# Nanobody design against an ATP cone domain-containing protein from Sarcina

Target sequence: MQVRKRNGFIRNFKTIKIEHSIINSANDVGIFLTESDIKLLVHEILYMITKVHKDSLSRVISTYELKGMVYCALINEGFSEVAESYMDIAFRKYS

Starting nanobody (the binder), with residues numbered sequentially along each chain: QVQLQESGGGLVQAGGSLRLSCAASGNSFDIGRMGWYRQAPGKEREFVAAILRLGSTDYADSVKGRFTISRDNAKNTVYLQMNSLKPEDTAVYYCASGPDRYWGQGTQVTVSS

Computed backbone of the complex, before any changes:
Amino acid sequence: MQVRKRNGFIRNFKTIKIEHSIINSANDVGIFLTESDIKLLVHEILYMITKVHKDSLSRVISTYELKGMVYCALINEGFSEVAESYMDIAFRKYS
Amino acid sequence: QVQLQESGGGLVQAGGSLRLSCAASGNSFDIGRMGWYRQAPGKEREFVAAILRLGSTDYADSVKGRFTISRDNAKNTVYLQMNSLKPEDTAVYYCASGPDRYWGQGTQVTVSS
Repeated sequence: MQVRKRNGFIRNFKTIKIEHSIINSANDVGIFLTESDIKLLVHEILYMITKVHKDSLSRVISTYELKGMVYCALINEGFSEVAESYMDIAFRKYS
Repeated sequence: QVQLQESGGGLVQAGGSLRLSCAASGNSFDIGRMGWYRQAPGKEREFVAAILRLGSTDYADSVKGRFTISRDNAKNTVYLQMNSLKPEDTAVYYCASGPDRYWGQGTQVTVSS
């Protein structure tokens, strides 16, 4: 699966970039995430992607969709401060 | 604003089983991910198990295969089934919610040899 960036370029999907984004967002608000928290959140995000894109191996997901799924996973699991931090960082790139 | 109430701790012989419960009440958006931690005297609190609202689970290596975390979302209750208990499992067990912002009072588990 690939990701269409906001500048139009297409890149291979990498879970490590999602992990780093979540960790950085948590650090910005002083919340410690365990290794377990990160692993489970990433699994939830991957599950969301597969539900939206049933034949997703051949599909390109936009950066906007991906960031929305990360935000929703964080909110669903009670990490609201991290979700708000993540959204703030995510929208910084559009200003 | 989540309140957590733990129960099910006690004294058990090595090889035995216990089932811990943690009932959560309050804002359902804050309950989300639930976890179990434990703290033995003189040691730091350590992770035991976690479960997401959607049901995905994770375990510390020291308990994998022996402990099972589960939840009943209708009751906002998480459970920890502890089998094949060892003296090393002796600790106060704590339930936590969200980014470990809300904690229960703890329940003592003592495993005698």

All structures and effects here are computed, not measured, and each outcome comes from comparing predicted interfaces.

## CDR2 and the nearby loops

What happens when S56V and T57F are made together in CDR2? Both original residues only graze the target's L40. Predicted affinity increases, and this variant becomes the parent, the best design so far and the basis for the next round.

V56 now rests against L40, while F57 still only brushes it. Elsewhere, the binder's L54 gains a backbone hydrogen bond to target E77, and its D58 loses some contact with target S36. Valine plausibly suits the nonpolar leucine better than serine does, although neither substitution is tested alone.

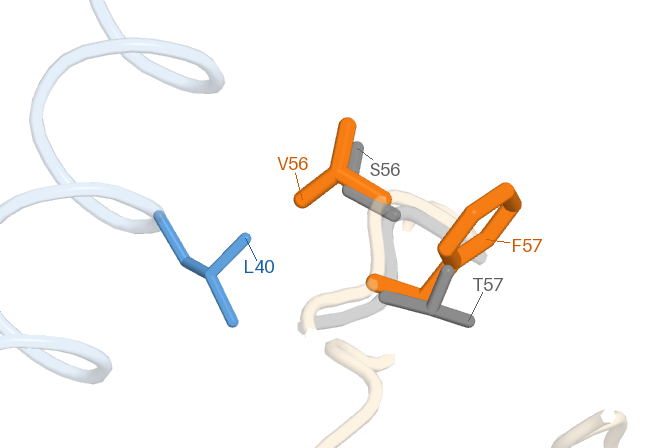
S56V and T57F beside target L40, with old side chains in gray, new ones in orange and target residues in blue. Here and below, any dashes link polar atoms that lie close in one sampled model; some don't hold up in repeat predictions, and the text doesn't count them.

How does the binder respond to G32A in CDR1 with R53L in CDR2? G32 lies lightly against target N76, E77 and G78, while R53 hydrogen-bonds to the N76 backbone and makes a backbone hydrogen bond to E77.

The pair is predicted to be strongly deleterious, and the parent stays. The variant has no reliable modelled placement. Leucine lacks arginine's side-chain hydrogen bond donors, and alanine may crowd a spot suited to glycine, so either could be responsible.

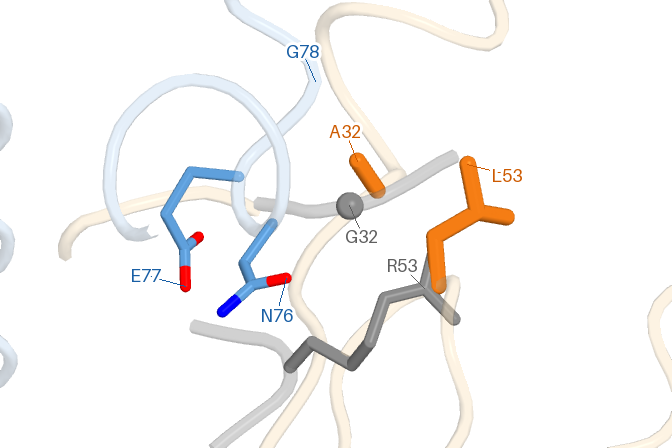
G32A and R53L with target N76, E77 and G78.

What about F29I in CDR1 together with G98V in CDR3? F29 skims the target's I75 and G78, and G98 skims its E77, G78 and F79.

This variant falls far behind in the prediction and is dropped, with no dependable binding geometry to inspect. A branched valine might need more room than position 98 offers, or alter the loop's shape, but the change at 29 cannot be excluded.

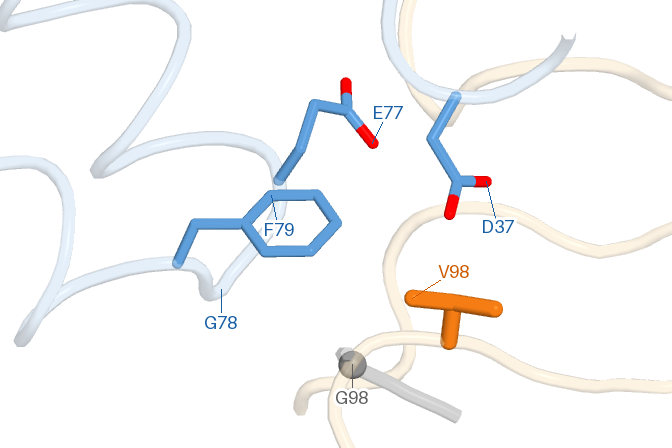
G98V with target D37, E77, G78 and F79.

What does shortening a CDR2 side chain with L52V do? L52 nestles against target L40, E44 and E77. Predicted affinity decreases sharply, so the parent keeps its leucine.

V52 reaches L40 and E77 but not E44. Three other binder contacts also disappear: R33 against target F79, V56 against target L40, and the backbone hydrogen bond from L54 to target E77. In this parent, the shorter side chain seems to unsettle its neighbours.

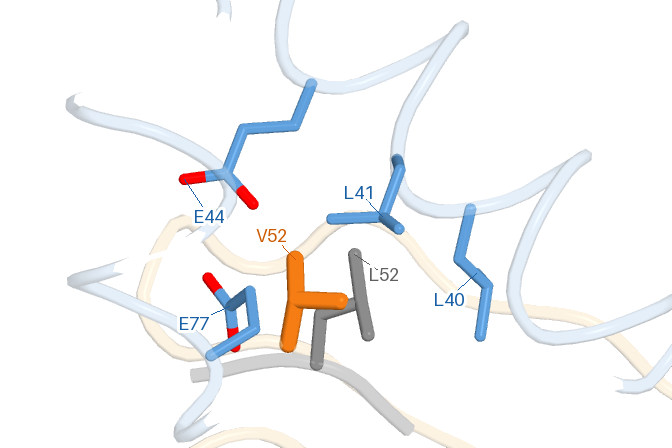
L52V among target L40, L41, E44 and E77.

## CDR3 and its partners in CDR2

How does the CDR3 substitution R101Y fare? R101 forms a salt bridge with target E81 and leans on target I31. The variant underperforms in silico and is set aside.

Y101 makes a hydrogen bond to target D37 in place of those contacts. A neutral tyrosine probably cannot make up for the lost charge pairing with E81.

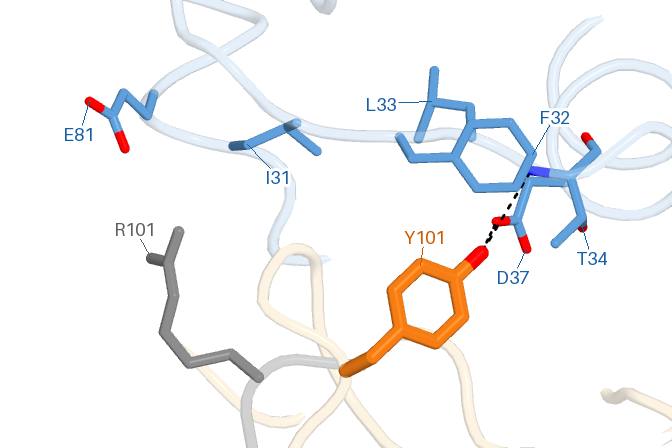
R101Y with target residues including I31, D37 and E81.

What follows from combining F57T with G98K? F57 has only a faint contact with target L40, and G98 sits at the edge of target E77, G78 and F79. The combination is predicted to be very harmful, leaving the parent unchanged.

No trustworthy complex emerges. Since threonine occupies position 57 in the starting design, suspicion falls more on K98, whose long side chain may not fit despite the nearby acidic residues. This round does not separate the two.

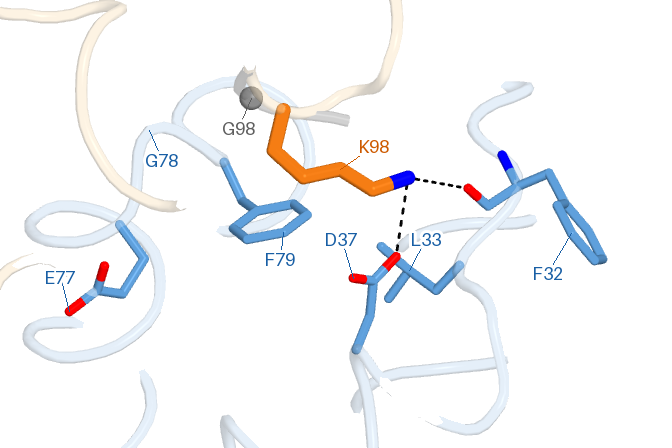
G98K with target residues including D37, E77, G78 and F79.

What is the effect of D58N in CDR2 plus P99G in CDR3? D58 hydrogen-bonds to target S36, forms a salt bridge with K39, and lies against K39 and L40. P99 rests on the target's loop residues I31 and F79.

Predicted affinity drops steeply, and both substitutions are discarded. The model cannot place the binder with confidence. Asparagine removes a charge, while glycine removes a nonpolar ring and loosens the backbone, and either loss could matter.

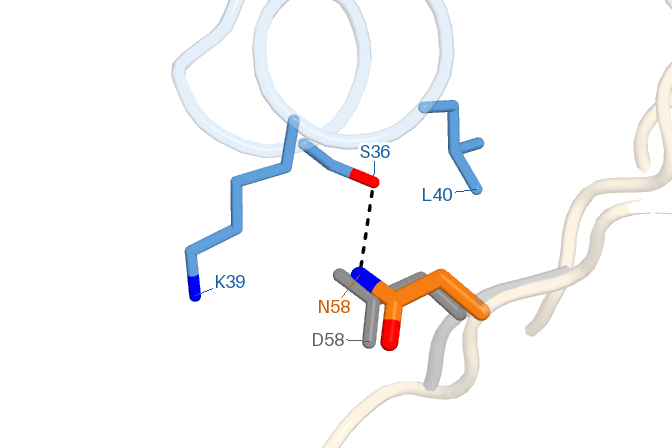
D58N beside target S36, K39 and L40.

## CDR2 along the target helix from S36 to Y47

What does L54R do at this helix? The binder's L54 touches target E44 and makes a backbone hydrogen bond to target E77. The substitution is predicted to be beneficial, and R54 joins the parent.

The arginine forms a salt bridge with E44 and lies against target Y47, though the bond to E77 is no longer seen. The binder's D58 also regains its close contact with target S36. The gain probably comes from giving an acidic residue a positive partner long enough to reach the aromatic ring too.

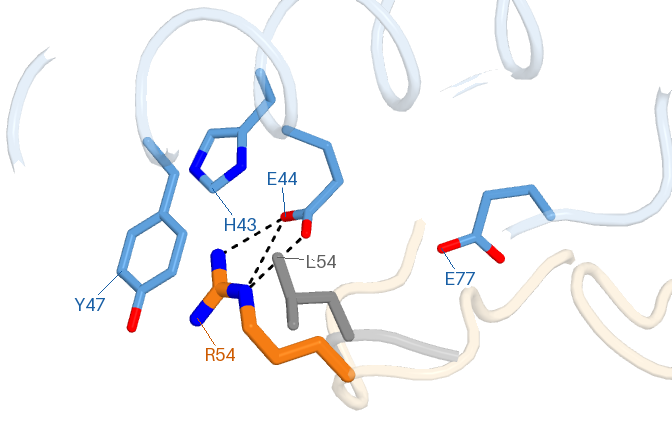
L54R with target H43, E44, Y47 and E77.

How does histidine compare with aspartate in D58H? The binder's D58 lies against target S36, K39 and L40, hydrogen-bonding to the serine and pairing with the lysine's charge.

The variant underperforms badly in silico and is not kept. Its position on the target is uncertain. Histidine lacks the negative charge and adds a bulky ring, which may make it a poor match in both chemistry and size.

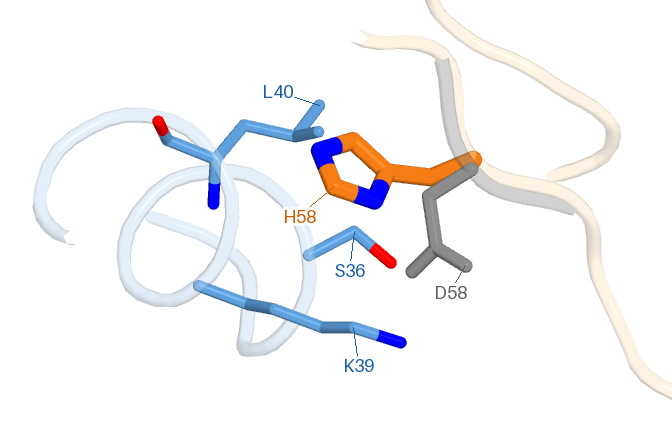
D58H, overlaid on the parent's pose, with target S36, K39 and L40.

And what if that side chain is removed with D58G? The starting point is the same aspartate, bonded to target S36 and K39 and touching L40. Predicted affinity decreases, so D58 stays.

G58 only grazes S36 and L40, with neither the hydrogen bond nor the salt bridge. The penalty is milder than for histidine, suggesting that losing these bonds is costly and that extra bulk costs more.

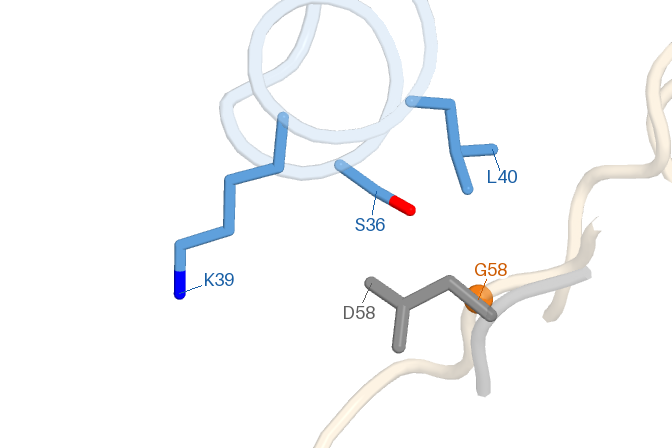
D58G with target S36, K39 and L40.

How do L52Y and R54N behave together? L52 contacts target L40, E44 and E77, while R54 pairs with E44 and rests on Y47. The pair comes out far behind in the prediction, and the parent is retained.

No credible docked arrangement is found. Tyrosine may be too large for position 52, and asparagine cannot keep the salt bridge at 54, but their separate costs are unknown.

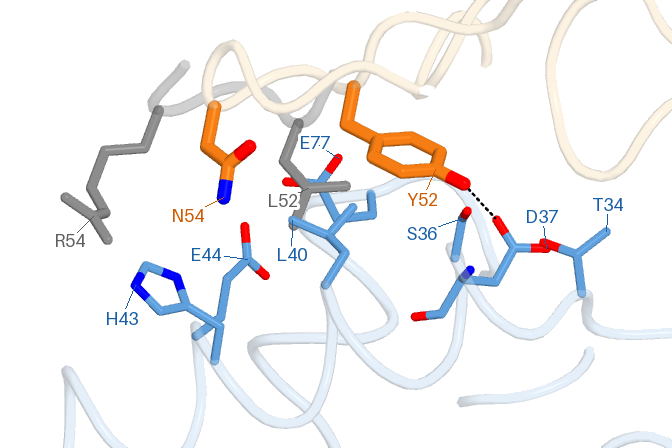
L52Y and R54N with target residues including L40, H43, E44 and E77.

## The target surface around D37, E77 and E81

What comes of R33S in CDR1? R33 forms a salt bridge with target D37 and lies against E77 and F79. It also makes hydrogen bonds with E77, including one from backbone to backbone.

This substitution is predicted to be severely deleterious and is rejected. The binder no longer has a well-defined position in the model. Serine is short and uncharged, so it probably cannot link D37 to the E77 and F79 region as arginine does.

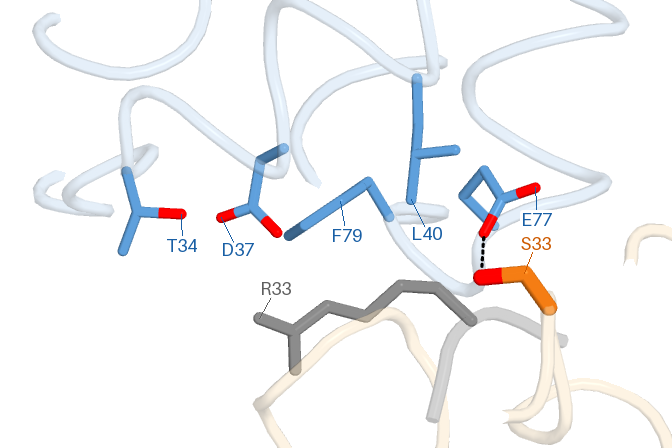
R33S with target T34, D37, L40, E77 and F79.

What happens when G32N and G98W replace two glycines? G32 lightly touches target N76, E77 and G78, and G98 does the same with E77, G78 and F79. Predicted affinity falls greatly, so both glycines remain.

The prediction offers no convincing complex. Every variant that replaces either glycine has fared this way, hinting at tight space or a need for glycine's backbone freedom. None, however, changes one glycine alone.

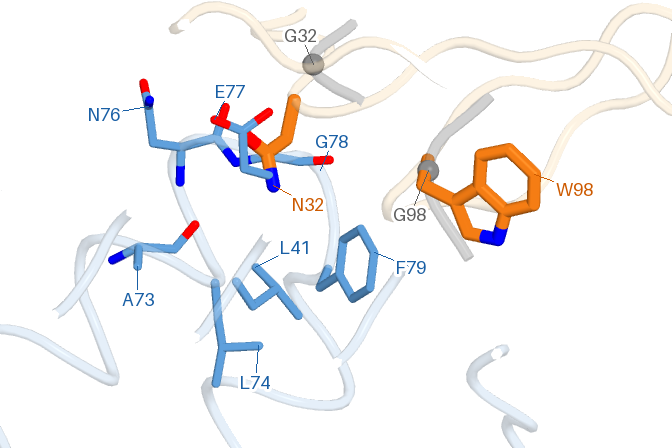
G32N and G98W, overlaid on the parent's pose, with target residues including N76, E77, G78 and F79.

How does L52V fare when paired with R101K? In the current parent, L52 touches target L40, E44 and E77, and R101 forms a salt bridge with target E81. The pair outperforms the parent in silico, and both substitutions are carried forward.

V52 keeps all three contacts and K101 keeps the salt bridge, while the binder's V56 loses contact with target E44 and its D58 sits less snugly on target S36. These contacts do not explain the gain. L52V alone was very harmful in the earlier prediction, so its effect may depend on context, which now includes R54 and K101.

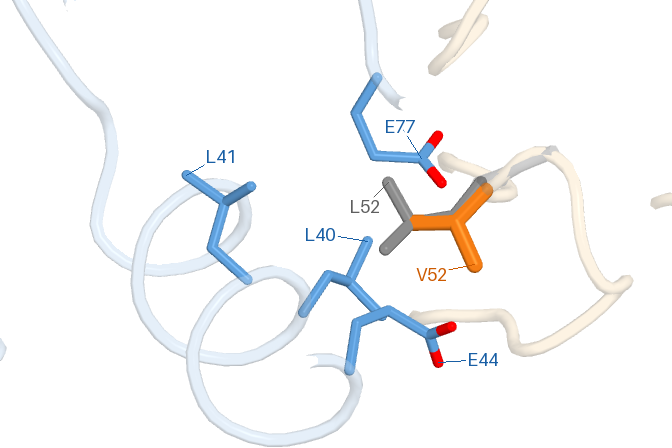
L52V with target L40, L41, E44 and E77.

What do D58S and K101R do together? D58 bonds to target S36 and K39 and touches L40, while K101 pairs with target E81. The combination is predicted to be harmful, and the parent stands.

S58 keeps the S36 hydrogen bond and the L40 contact but loses K39. R101 still pairs with E81, and the binder's V56 gains contact with target L40. The missing K39 salt bridge is a likely cause, consistent with the other variants at 58, though the return to arginine may contribute.

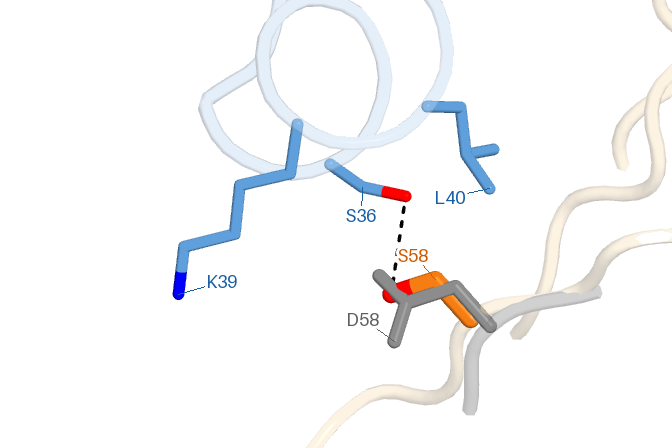
D58S with target S36, K39 and L40.

## Position 50 and the start of CDR1

What does a large aromatic residue do in the CDR2 substitution A50W? A50 makes only slight contact with target S36 and L40. Predicted affinity decreases dramatically, and alanine stays.

The variant cannot be reliably positioned on the target. Tryptophan probably needs more space than is available here, as a light contact need not mean an empty pocket.

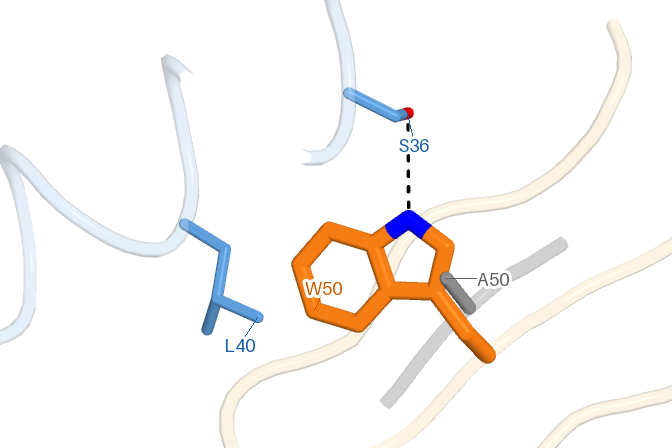
A50W beside target S36 and L40.

How does CDR1 respond to S28P with F29S? S28 has no consistent contact with the target, and F29 just brushes its I75 and G78. The pair is predicted to be neutral and is not adopted.

P28 likewise has no stable contact, and S29 only skims I75. These positions seem to contribute little, which makes G98V the likelier problem in the earlier round with F29I.

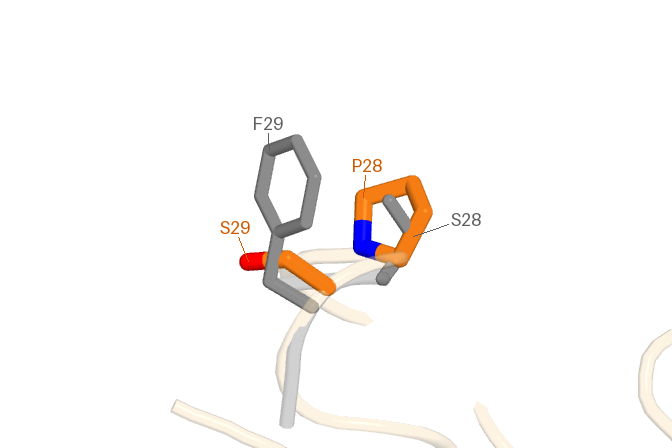
S28P and F29S, with no target residue near enough to be drawn.

What about lengthening an acidic CDR1 side chain with D30E? D30 lightly touches target G78 and S80. Predicted affinity is essentially unchanged, so the parent is kept.

E30 only grazes G78. The charge is conserved and neither residue makes a salt bridge to the target, which probably explains the small effect.

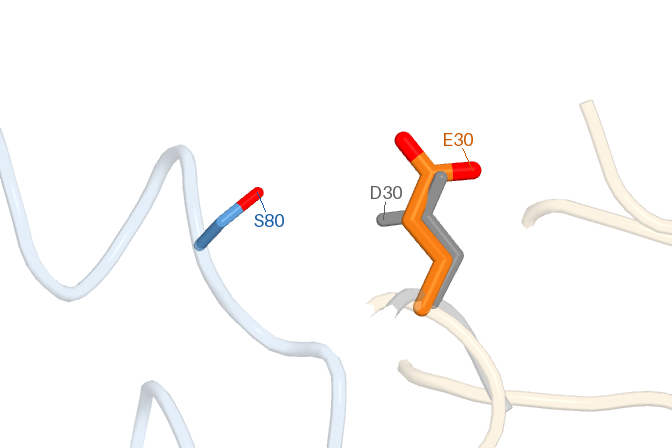
D30E near target S80.

## What this target wants from a binder

The best design overall carries L52V, L54R, S56V, T57F and R101K. It comes out far ahead of the starting nanobody in the prediction, with a confidently modelled interface.

Final sequence: QVQLQESGGGLVQAGGSLRLSCAASGNSFDIGRMGWYRQAPGKEREFVAAIVRRGVFDYADSVKGRFTISRDNAKNTVYLQMNSLKPEDTAVYYCASGPDKYWGQGTQVTVSS

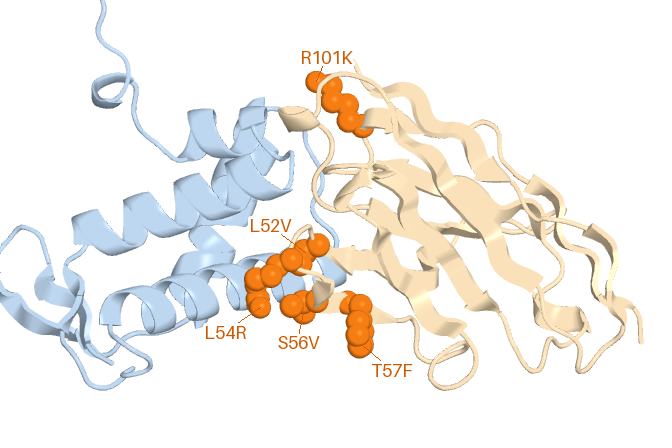
The whole final complex, with the target in pale blue, the binder in pale orange and side chains that differ from the start as orange spheres.

The predictions favor matching charges across the interface. Binder R33 pairs with target D37, R54 with E44, and K101 with E81, while the acidic D58 pairs with target K39 and hydrogen-bonds to S36. Binder R53 adds hydrogen bonds to target N76 and E77, although its role is never tested alone.

Around these polar contacts, the predictions favor modestly sized nonpolar side chains. Binder V52 sits against target L40, E44 and E77, V56 ends up against H43, and P99 covers I31 and F79. The choice between valine and leucine at 52 appears to depend on the rest of the binder. Framework residue F47 touches target S36 and binder D100 lies near the like-charged target D37, but neither is varied.

Binder positions 28 to 30 look tolerant of some change. The predictions argue against removing the charges at 33, 58 and 101, and against bulk at 50. With less certainty, because those substitutions come in pairs, they also argue against a large ring at 52 and against replacing the glycines at 32 and 98.